# Side-chain substitutions in a minibinder for a dTTP/UTP pyrophosphatase

A phenylalanine projects from a helix at the center of the binding site on the dTTP/UTP pyrophosphatase of a Saprospiraceae bacterium. Nonpolar and polar side chains surround it, with a loop on one side and a strand on the other. The binder is a 63-residue helical miniprotein. All structures and binding outcomes described here are computed, and none is measured.

Target sequence: MITKCILGSQSPRRQELMTLMGIPFEVRVSDVEENFPENMDVRTVAEFLAIKKANSLIPSLQEHEILITADSTVICNNAIYNKPADEQDAIRILKELSGKKHEVITGVWIGDKNLGESFSEKTYVTFSPLSHDKIEYYIKNYQPFDKAGAYGIQDWFGLTCVTEIQGSYTNVMGLPTHLVYEKLQKYFKLNS

Starting binder: DDEELRALARRNGVAYEDYVAYRERLRDAEDEEEAEEAREEFVRVLAEAVEEYIARRERLERQ

Predicted complex (target, then binder):
Amino acid sequence: MITKCILGSQSPRRQELMTLMGIPFEVRVSDVEENFPENMDVRTVAEFLAIKKANSLIPSLQEHEILITADSTVICNNAIYNKPADEQDAIRILKELSGKKHEVITGVWIGDKNLGESFSEKTYVTFSPLSHDKIEYYIKNYQPFDKAGAYGIQDWFGLTCVTEIQGSYTNVMGLPTHLVYEKLQKYFKLNS
Amino acid sequence: DDEELRALARRNGVAYEDYVAYRERLRDAEDEEEAEEAREEFVRVLAEAVEEYIARRERLERQ
Repeated sequence: MITKCILGSQSPRRQELMTLMGIPFEVRVSDVEENFPENMDVRTVAEFLAIKKANSLIPSLQEHEILITADSTVICNNAIYNKPADEQDAIRILKELSGKKHEVITGVWIGDKNLGESFSEKTYVTFSPLSHDKIEYYIKNYQPFDKAGAYGIQDWFGLTCVTEIQGSYTNVMGLPTHLVYEKLQKYFKLNS
Repeated sequence: DDEELRALARRNGVAYEDYVAYRERLRDAEDEEEAEEAREEFVRVLAEAVEEYIARRERLERQ
């Protein structure tokens, strides 16, 4: 019986990372809401949401299937920065992150129909000071509305506005690939 | 058997039986208020399971 990975994410970046790791996968969509308790520690939220997605998908798993779910949060000053609702929200988010170090935490759940585990990884990202014109240029030309924190690390913003990354680059993209690859070893043979 | 699997799931932050109950409440909800109540209850139950799981993991890592 051949083990098969199910990626519980429609994120193009997570799908790209799975491909680059050399892991064949199928996408299976989770339809759970992204809500979480108001009083939850903001640094736990990504792992909580990854687990919540796993809960919705586990009932559909077959015996040979391994599920991977993930969620990423952008945190600055103990506040979570979601995907922007519109252009004005994106402007607000980038102005608030301007010139500061923020945290990106990705939570992951990996398991089969019987048992799994979750974990999270934190990466610090520092922005240069951002002029209003630079923010407007980025939003108009790159439309970062599908990204928490209103930016992509691998696009023009990452090349021109990020001065430091402490931790994993791929964690900022949406998966801590080193940890994911390591954890998958228990389910099937990977190059190690 | 089923009890061991349920206990194991709760140890890993999974609340499968509670998820099933929540889906049934959503299906049976007569209005949006009842649907919201079902969503909030599941979030509360899952948060408790996740907090217990993380606390247990951290305790084991200190040993």

That phenylalanine is target F48, and L46, A47 and V50 of the binder's second helix pack against it. Farther along this helix, binder R57 forms a salt bridge with target E47. From the first helix, Y16 rests on target P59, and Y19 on target N55 and S56. Each round substitutes binder residues in the parent, meaning the best design up to that point.

## 1. A15V

Binder A15, in the first helix, only grazes target N55. Predicted binding to the target is preserved under A15V. The valine makes no lasting contact, so its extra nonpolar bulk apparently has nothing to rest on. The starting design remains the parent.

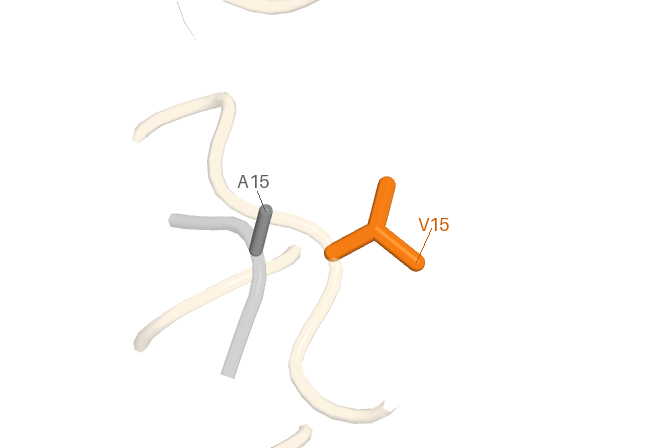
A15V with the old binder laid onto the new pose, the old side chain gray and the new one orange; target residues, blue in these close-ups, are too distant to be drawn. These views use one predicted model apiece and draw its polar contacts as dashes; some don't hold up in repeat predictions, and the text doesn't count them.

## 2. N12F and F42Y

Binder N12, in the first helix, brushes target I51, W109 and L115, while F42, in the second, brushes target N55. When N12F and F42Y are introduced, predicted binding improves.

F12 packs on target I51, and Y42 lies against target K52 and hydrogen-bonds to N55. A nonpolar ring suits the isoleucine, and the tyrosine hydroxyl gives the asparagine a partner, so either substitution could contribute. Both are carried forward.

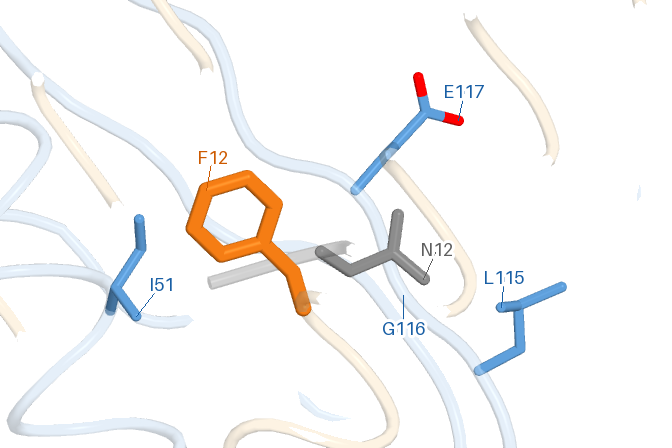
N12F beside target I51, L115, G116 and E117.

## 3. A9G and V50E

Binder A9 lies at the edge of target L115 and G116, and V50 sits on target F48 and I51. Predicted binding strength for the A9G/V50E variant is far lower than for the parent.

No reliable bound arrangement emerges. Burying a carboxylate against nonpolar side chains is a likely cost, although glycine may also destabilize the first helix. Neither substitution is kept.

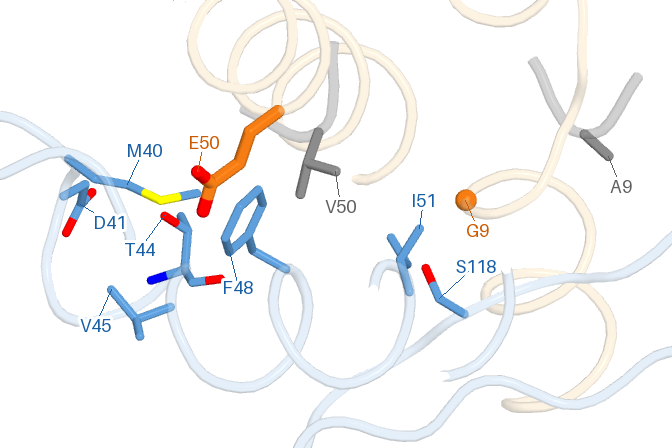
V50E and A9G, laid onto the parent's pose, with target residues including T44, F48, I51 and S118.

## 4. L46V and V50I

Binder L46 packs against target F48 and K52, one helical turn from V50 and its contacts with F48 and I51. In the L46V/V50I variant, the modelled interaction is greatly weakened.

V46 loses steady contact, and I50 retains only F48. The binder shifts, bringing its E4, L8 and R11 to target N55 while Y16 and Y19 lose contacts. Both substitutions are nonpolar, which suggests that shape matters here as well as hydrophobicity. The parent stands.

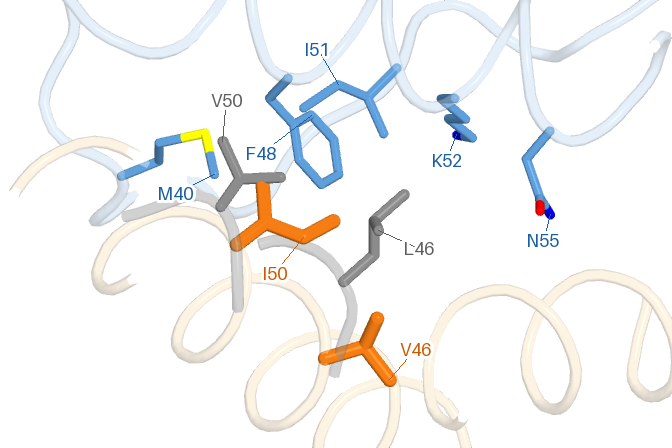
V50I and L46V with target M40, F48, I51, K52 and N55.

## 5. R27E and Y42F

Binder R27 occupies the connecting loop and has no lasting target contact, whereas Y42 engages target K52 and N55. With R27E and Y42F in place, the binder is predicted to bind more loosely.

E27 also stays clear of the target, F42 merely skims N55, and the binder settles in a different position. Loss of the hydroxyl is the more direct explanation, though the charge reversal cannot be excluded. Both substitutions are dropped.

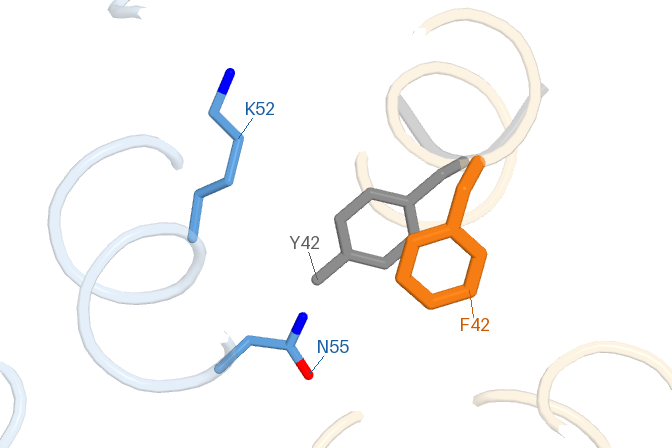
Y42F near target K52 and N55.

## 6. Y42N

Y42N alone replaces the ring that rests on target K52 and hydrogen-bonds to N55. The computed interaction loses much of its strength against the parent.

Binder N42 holds no steady contact. Asparagine can form hydrogen bonds but is probably too short to do so from here. Together with round 5, this suggests that the position benefits from both the reach of the ring and its polar tip. Y42 stays.

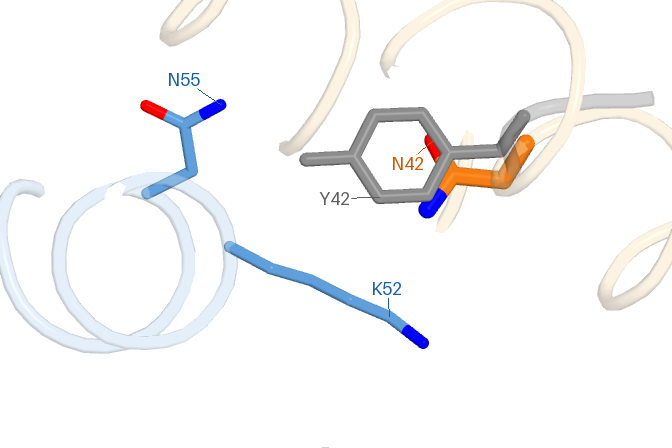
Y42N with target K52 and N55.

## 7. L46I

L46I exchanges the leucine lying on target F48 and K52 for its isomer. Predicted binding is impaired.

I46 still meets F48 but no longer K52. Binder A47 also leaves target M40, and binder E51 loses a hydrogen bond to the backbone of target D41. Like valine, isoleucine branches close to the backbone, and it probably cannot fill the space as leucine does. L46 is retained.

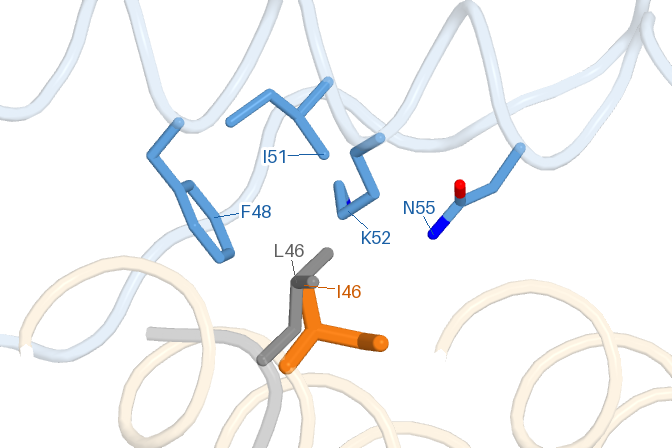
L46I among target F48, I51, K52 and N55.

## 8. V43N

Binder V43, in the second helix, packs on F36 and P37 of the target loop. When V43N is introduced into the parent, predicted binding improves.

N43 keeps the P37 contact and hydrogen-bonds to target N35 and K52. Binder E51 gains packing on target T44, while Y42 loses its packing on K52. The amide seems to satisfy polar groups at the rim of the nonpolar patch, which valine cannot do. V43N is carried forward.

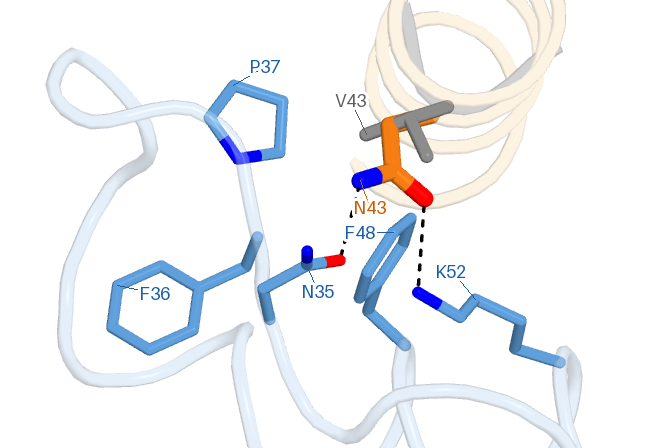
V43N with target N35, F36, P37, F48 and K52.

## 9. A15N and Y53F

In this parent, binder A15 grazes target N55, and Y53 only skims target E47 and S118. Predicted binding strength for the A15N/Y53F variant is about level with the parent.

The new side chains make the same marginal contacts. Neither an added amide at 15 nor a missing hydroxyl at 53 appears to matter much in this setting, and the parent is unchanged.

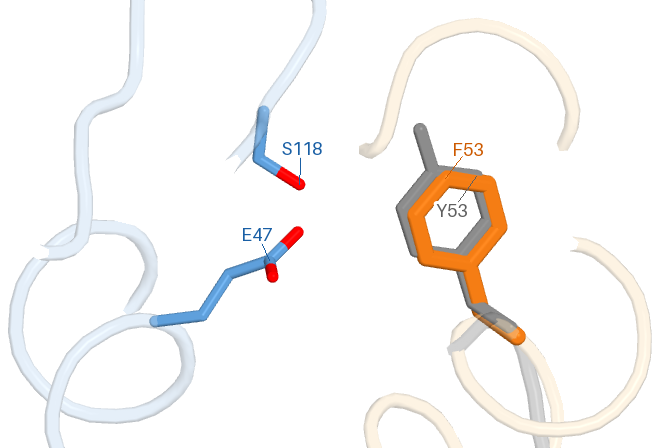
Y53F near target E47 and S118.

## 10. E36R and Y53F

Binder E36, in the second helix, lies near the like charge of target E33, and Y53 again skims E47 and S118. In the E36R/Y53F variant, the modelled interaction is preserved.

R36 removes the pairing of negative charges but finds no steady partner, and F53 remains peripheral. The repulsion may be mild at this edge of the site. Neither substitution is adopted.

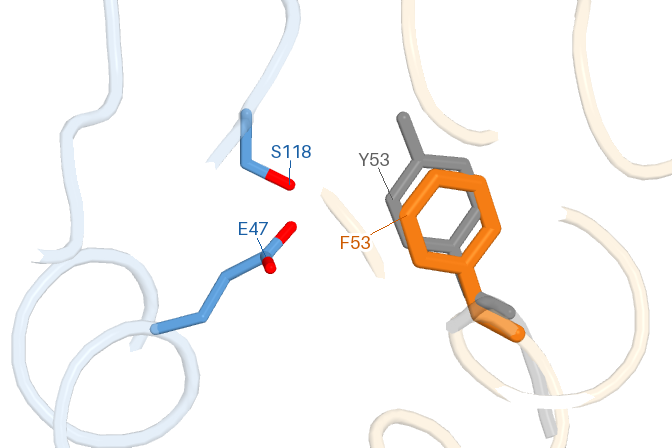
Y53F, from the E36R/Y53F variant, with target E47 and S118.

## 11. Y19Q, N43I and L46S

Binder Y19 rests on target N55 and S56, N43 bonds to target N35 and K52, and L46 covers target F48 and K52. With Y19Q, N43I and L46S together, the binder is expected to bind far more loosely.

The variant has no dependable pose. Isoleucine cannot make the amide's hydrogen bonds, and serine probably leaves F48 poorly covered. Both fit earlier rounds, but the effects of the three substitutions cannot be separated. All are discarded.

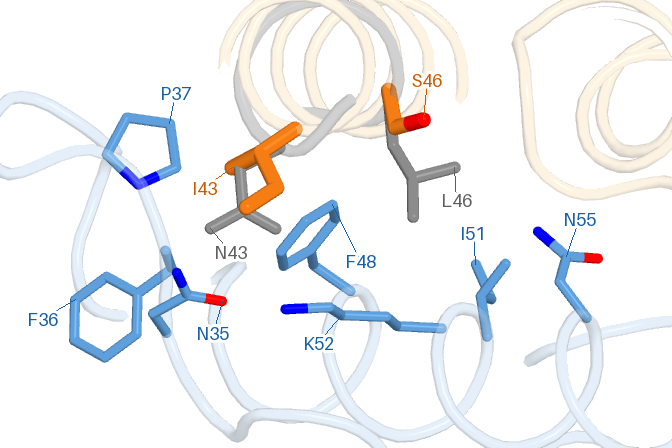
N43I and L46S with target residues including N35, P37, F48 and K52.

## 12. G13R, E36R and R39Y

Binder G13, in the first helix, has no steady target contact. In the second helix, E36 sits near target E33, and R39 just reaches the same residue. The computed interaction of the G13R/E36R/R39Y variant gains greatly in strength over the parent.

R13 packs on target I58. Y39 lies against target E33 and K52, hydrogen-bonding to the E33 backbone and to K52, while R36 has no lasting contact. Elsewhere, the binder's F12 backbone bonds to target N55, Y16 gains S56 and Y42 regains K52, as Y19 leaves N55 and S56.

The new contacts and the neutral result of round 10 point toward R13 and Y39, without isolating either. All three substitutions are carried forward.

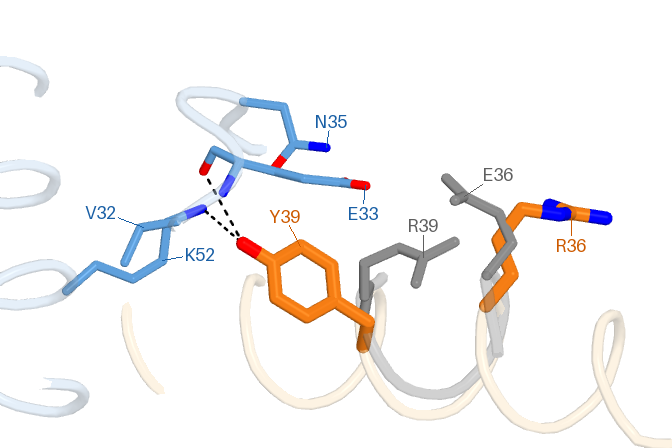
R39Y and E36R with target V32, E33, N35 and K52.

## 13. A15N

Binder A15 has no steady target contact in the new parent. Under A15N, predicted binding is severely impaired.

N15 only brushes target N55, but its neighbors rearrange. The F12 backbone bond to N55 disappears, R13 leaves I58, and Y16 trades N55 for P59 as Y19 returns to N55 and S56. The same substitution was tolerated in round 9, so it probably disturbs the way the first helix now sits, although its own contacts do not show how. A15 stays.

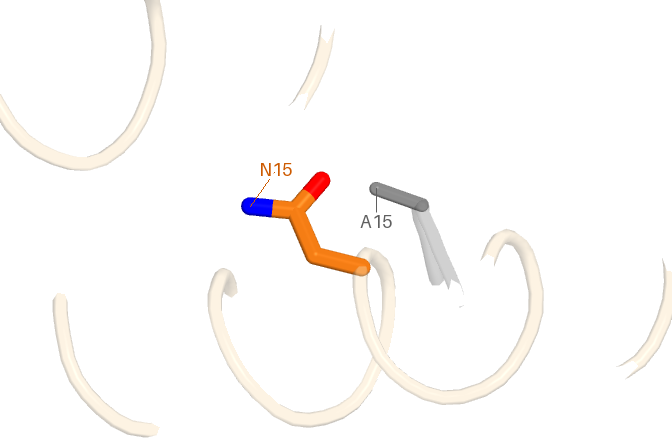
A15N, with no target residue near enough to be drawn.

## 14. R13Q

Binder R13 packs against target I58. When R13Q is introduced, predicted binding declines steeply.

Q13 only grazes target N55, I58 and P59. Arginine's longer chain probably supplies nonpolar contact that glutamine cannot match, though the lost charge may also matter. This single substitution supports a role for R13, which is retained.

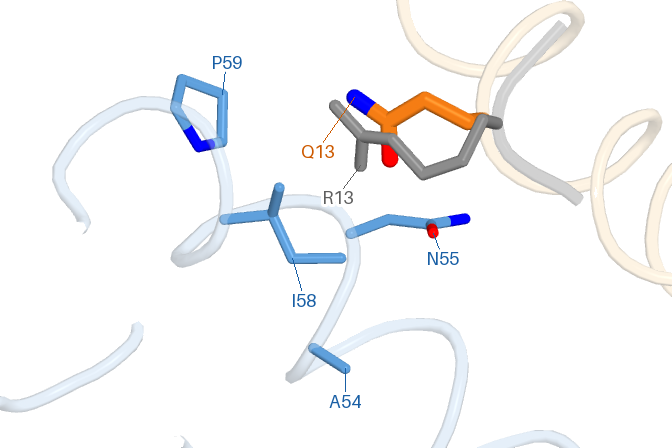
R13Q near target A54, N55, I58 and P59.

## 15. E51M

Binder E51, in the second helix, packs on target M40 and T44 and hydrogen-bonds to the backbone of target D41. Predicted binding strength for E51M seems level with the parent.

M51 keeps the packing and gives up the hydrogen bond. Its nonpolar chain may compensate for that loss, or the bond may contribute little. The parent keeps E51.

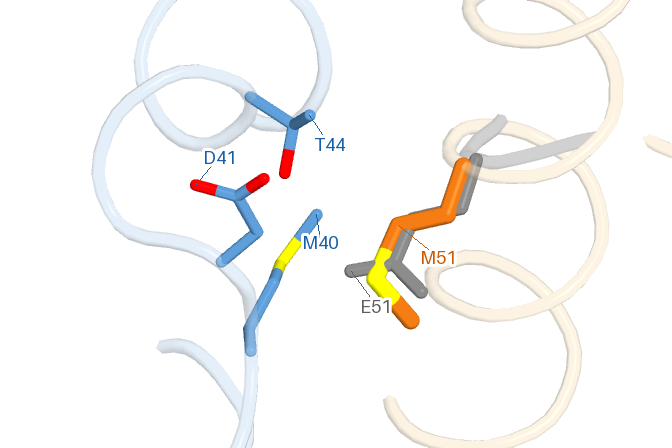
E51M with target M40, D41 and T44.

## 16. L8I, A15N and E51M

Binder L8 and A15 lack steady target contacts, while E51 meets target M40, D41 and T44. In the L8I/A15N/E51M variant, the modelled interaction is weakened.

I8 and N15 stay clear of the target, and M51 packs only on T44. Binder Y19 gains target S56 and Y39 gains N35, but Y16 leaves S56 and the F12 backbone bond to N55 is lost again. Rounds 13 and 15 make A15N the likeliest cause, although L8I is not tested alone. The parent stands.

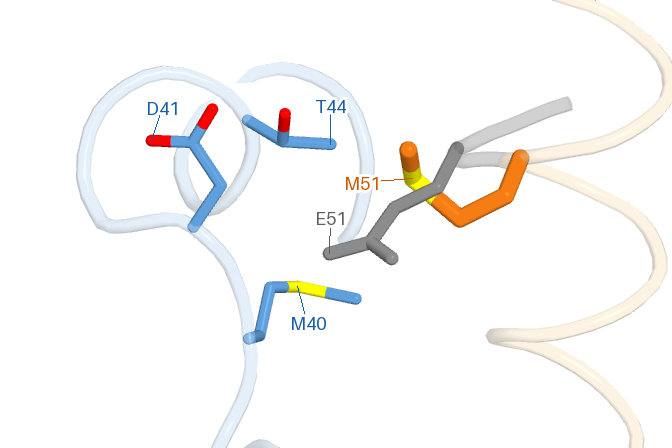
E51M, from the triple variant, with target M40, D41 and T44.

## 17. F12Y, A47I and R57Y

Binder F12 packs on target I51, and A47 fits against target P37, M40 and F48. Binder R57 pairs with target E47 and bonds to the S118 backbone. With F12Y, A47I and R57Y, the binder is predicted to bind far more loosely.

No convincing bound structure results. Isoleucine may crowd the space that alanine fills, Y57 cannot form the salt bridge, and Y12 brings a hydroxyl toward a nonpolar contact. Any of these could be responsible, and none is kept.

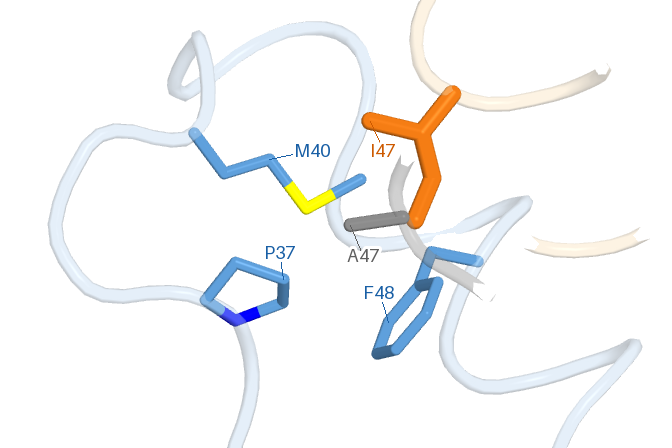
A47I against target P37, M40 and F48.

## The resulting design

The best design overall comes from round 12 and carries N12F, G13R, E36R, R39Y, F42Y and V43N. Its interface is modelled with confidence, and its predicted binding is far stronger than that of the starting binder.

Final binder: DDEELRALARRFRVAYEDYVAYRERLRDAEDEEEAREAYEEYNRVLAEAVEEYIARRERLERQ

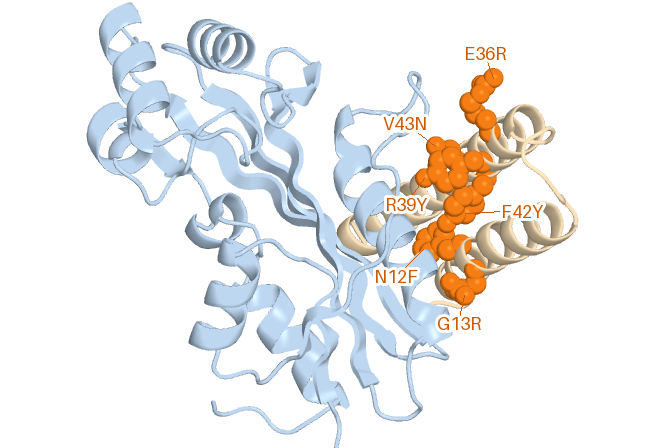
The whole final complex, with the target pale blue, the binder pale orange and the side chains that differ from the start as orange spheres.

## What the predictions favor

The predictions favor closely fitted nonpolar side chains over target F48 and I51: leucine at binder position 46, alanine at 47, valine at 50 and phenylalanine at 12. The preference for leucine is tested directly, while the others rest on contacts and combined substitutions.

Around this patch, they favor residues that both pack and hydrogen-bond. Tyrosine at 39, tyrosine at 42 and asparagine at 43 all engage target K52 and reach E33, N55 and N35, respectively. A long arginine at 13 covers target I58, with binder Y16 on N55 and S56 nearby. At the other end, binder I54 packs on target T44 and E47, and R57 supplies the salt bridge to E47. Positions 51 and 53 appear more tolerant, accepting methionine and phenylalanine, respectively.

The predictions disfavor shorter side chains at 13 and 42, β-branched ones at 46 and, less certainly, polar groups over F48 or extra bulk at 47. They also disfavor asparagine at 15 once the surrounding contacts are established, even though the alanine it replaces has no steady contact with the target.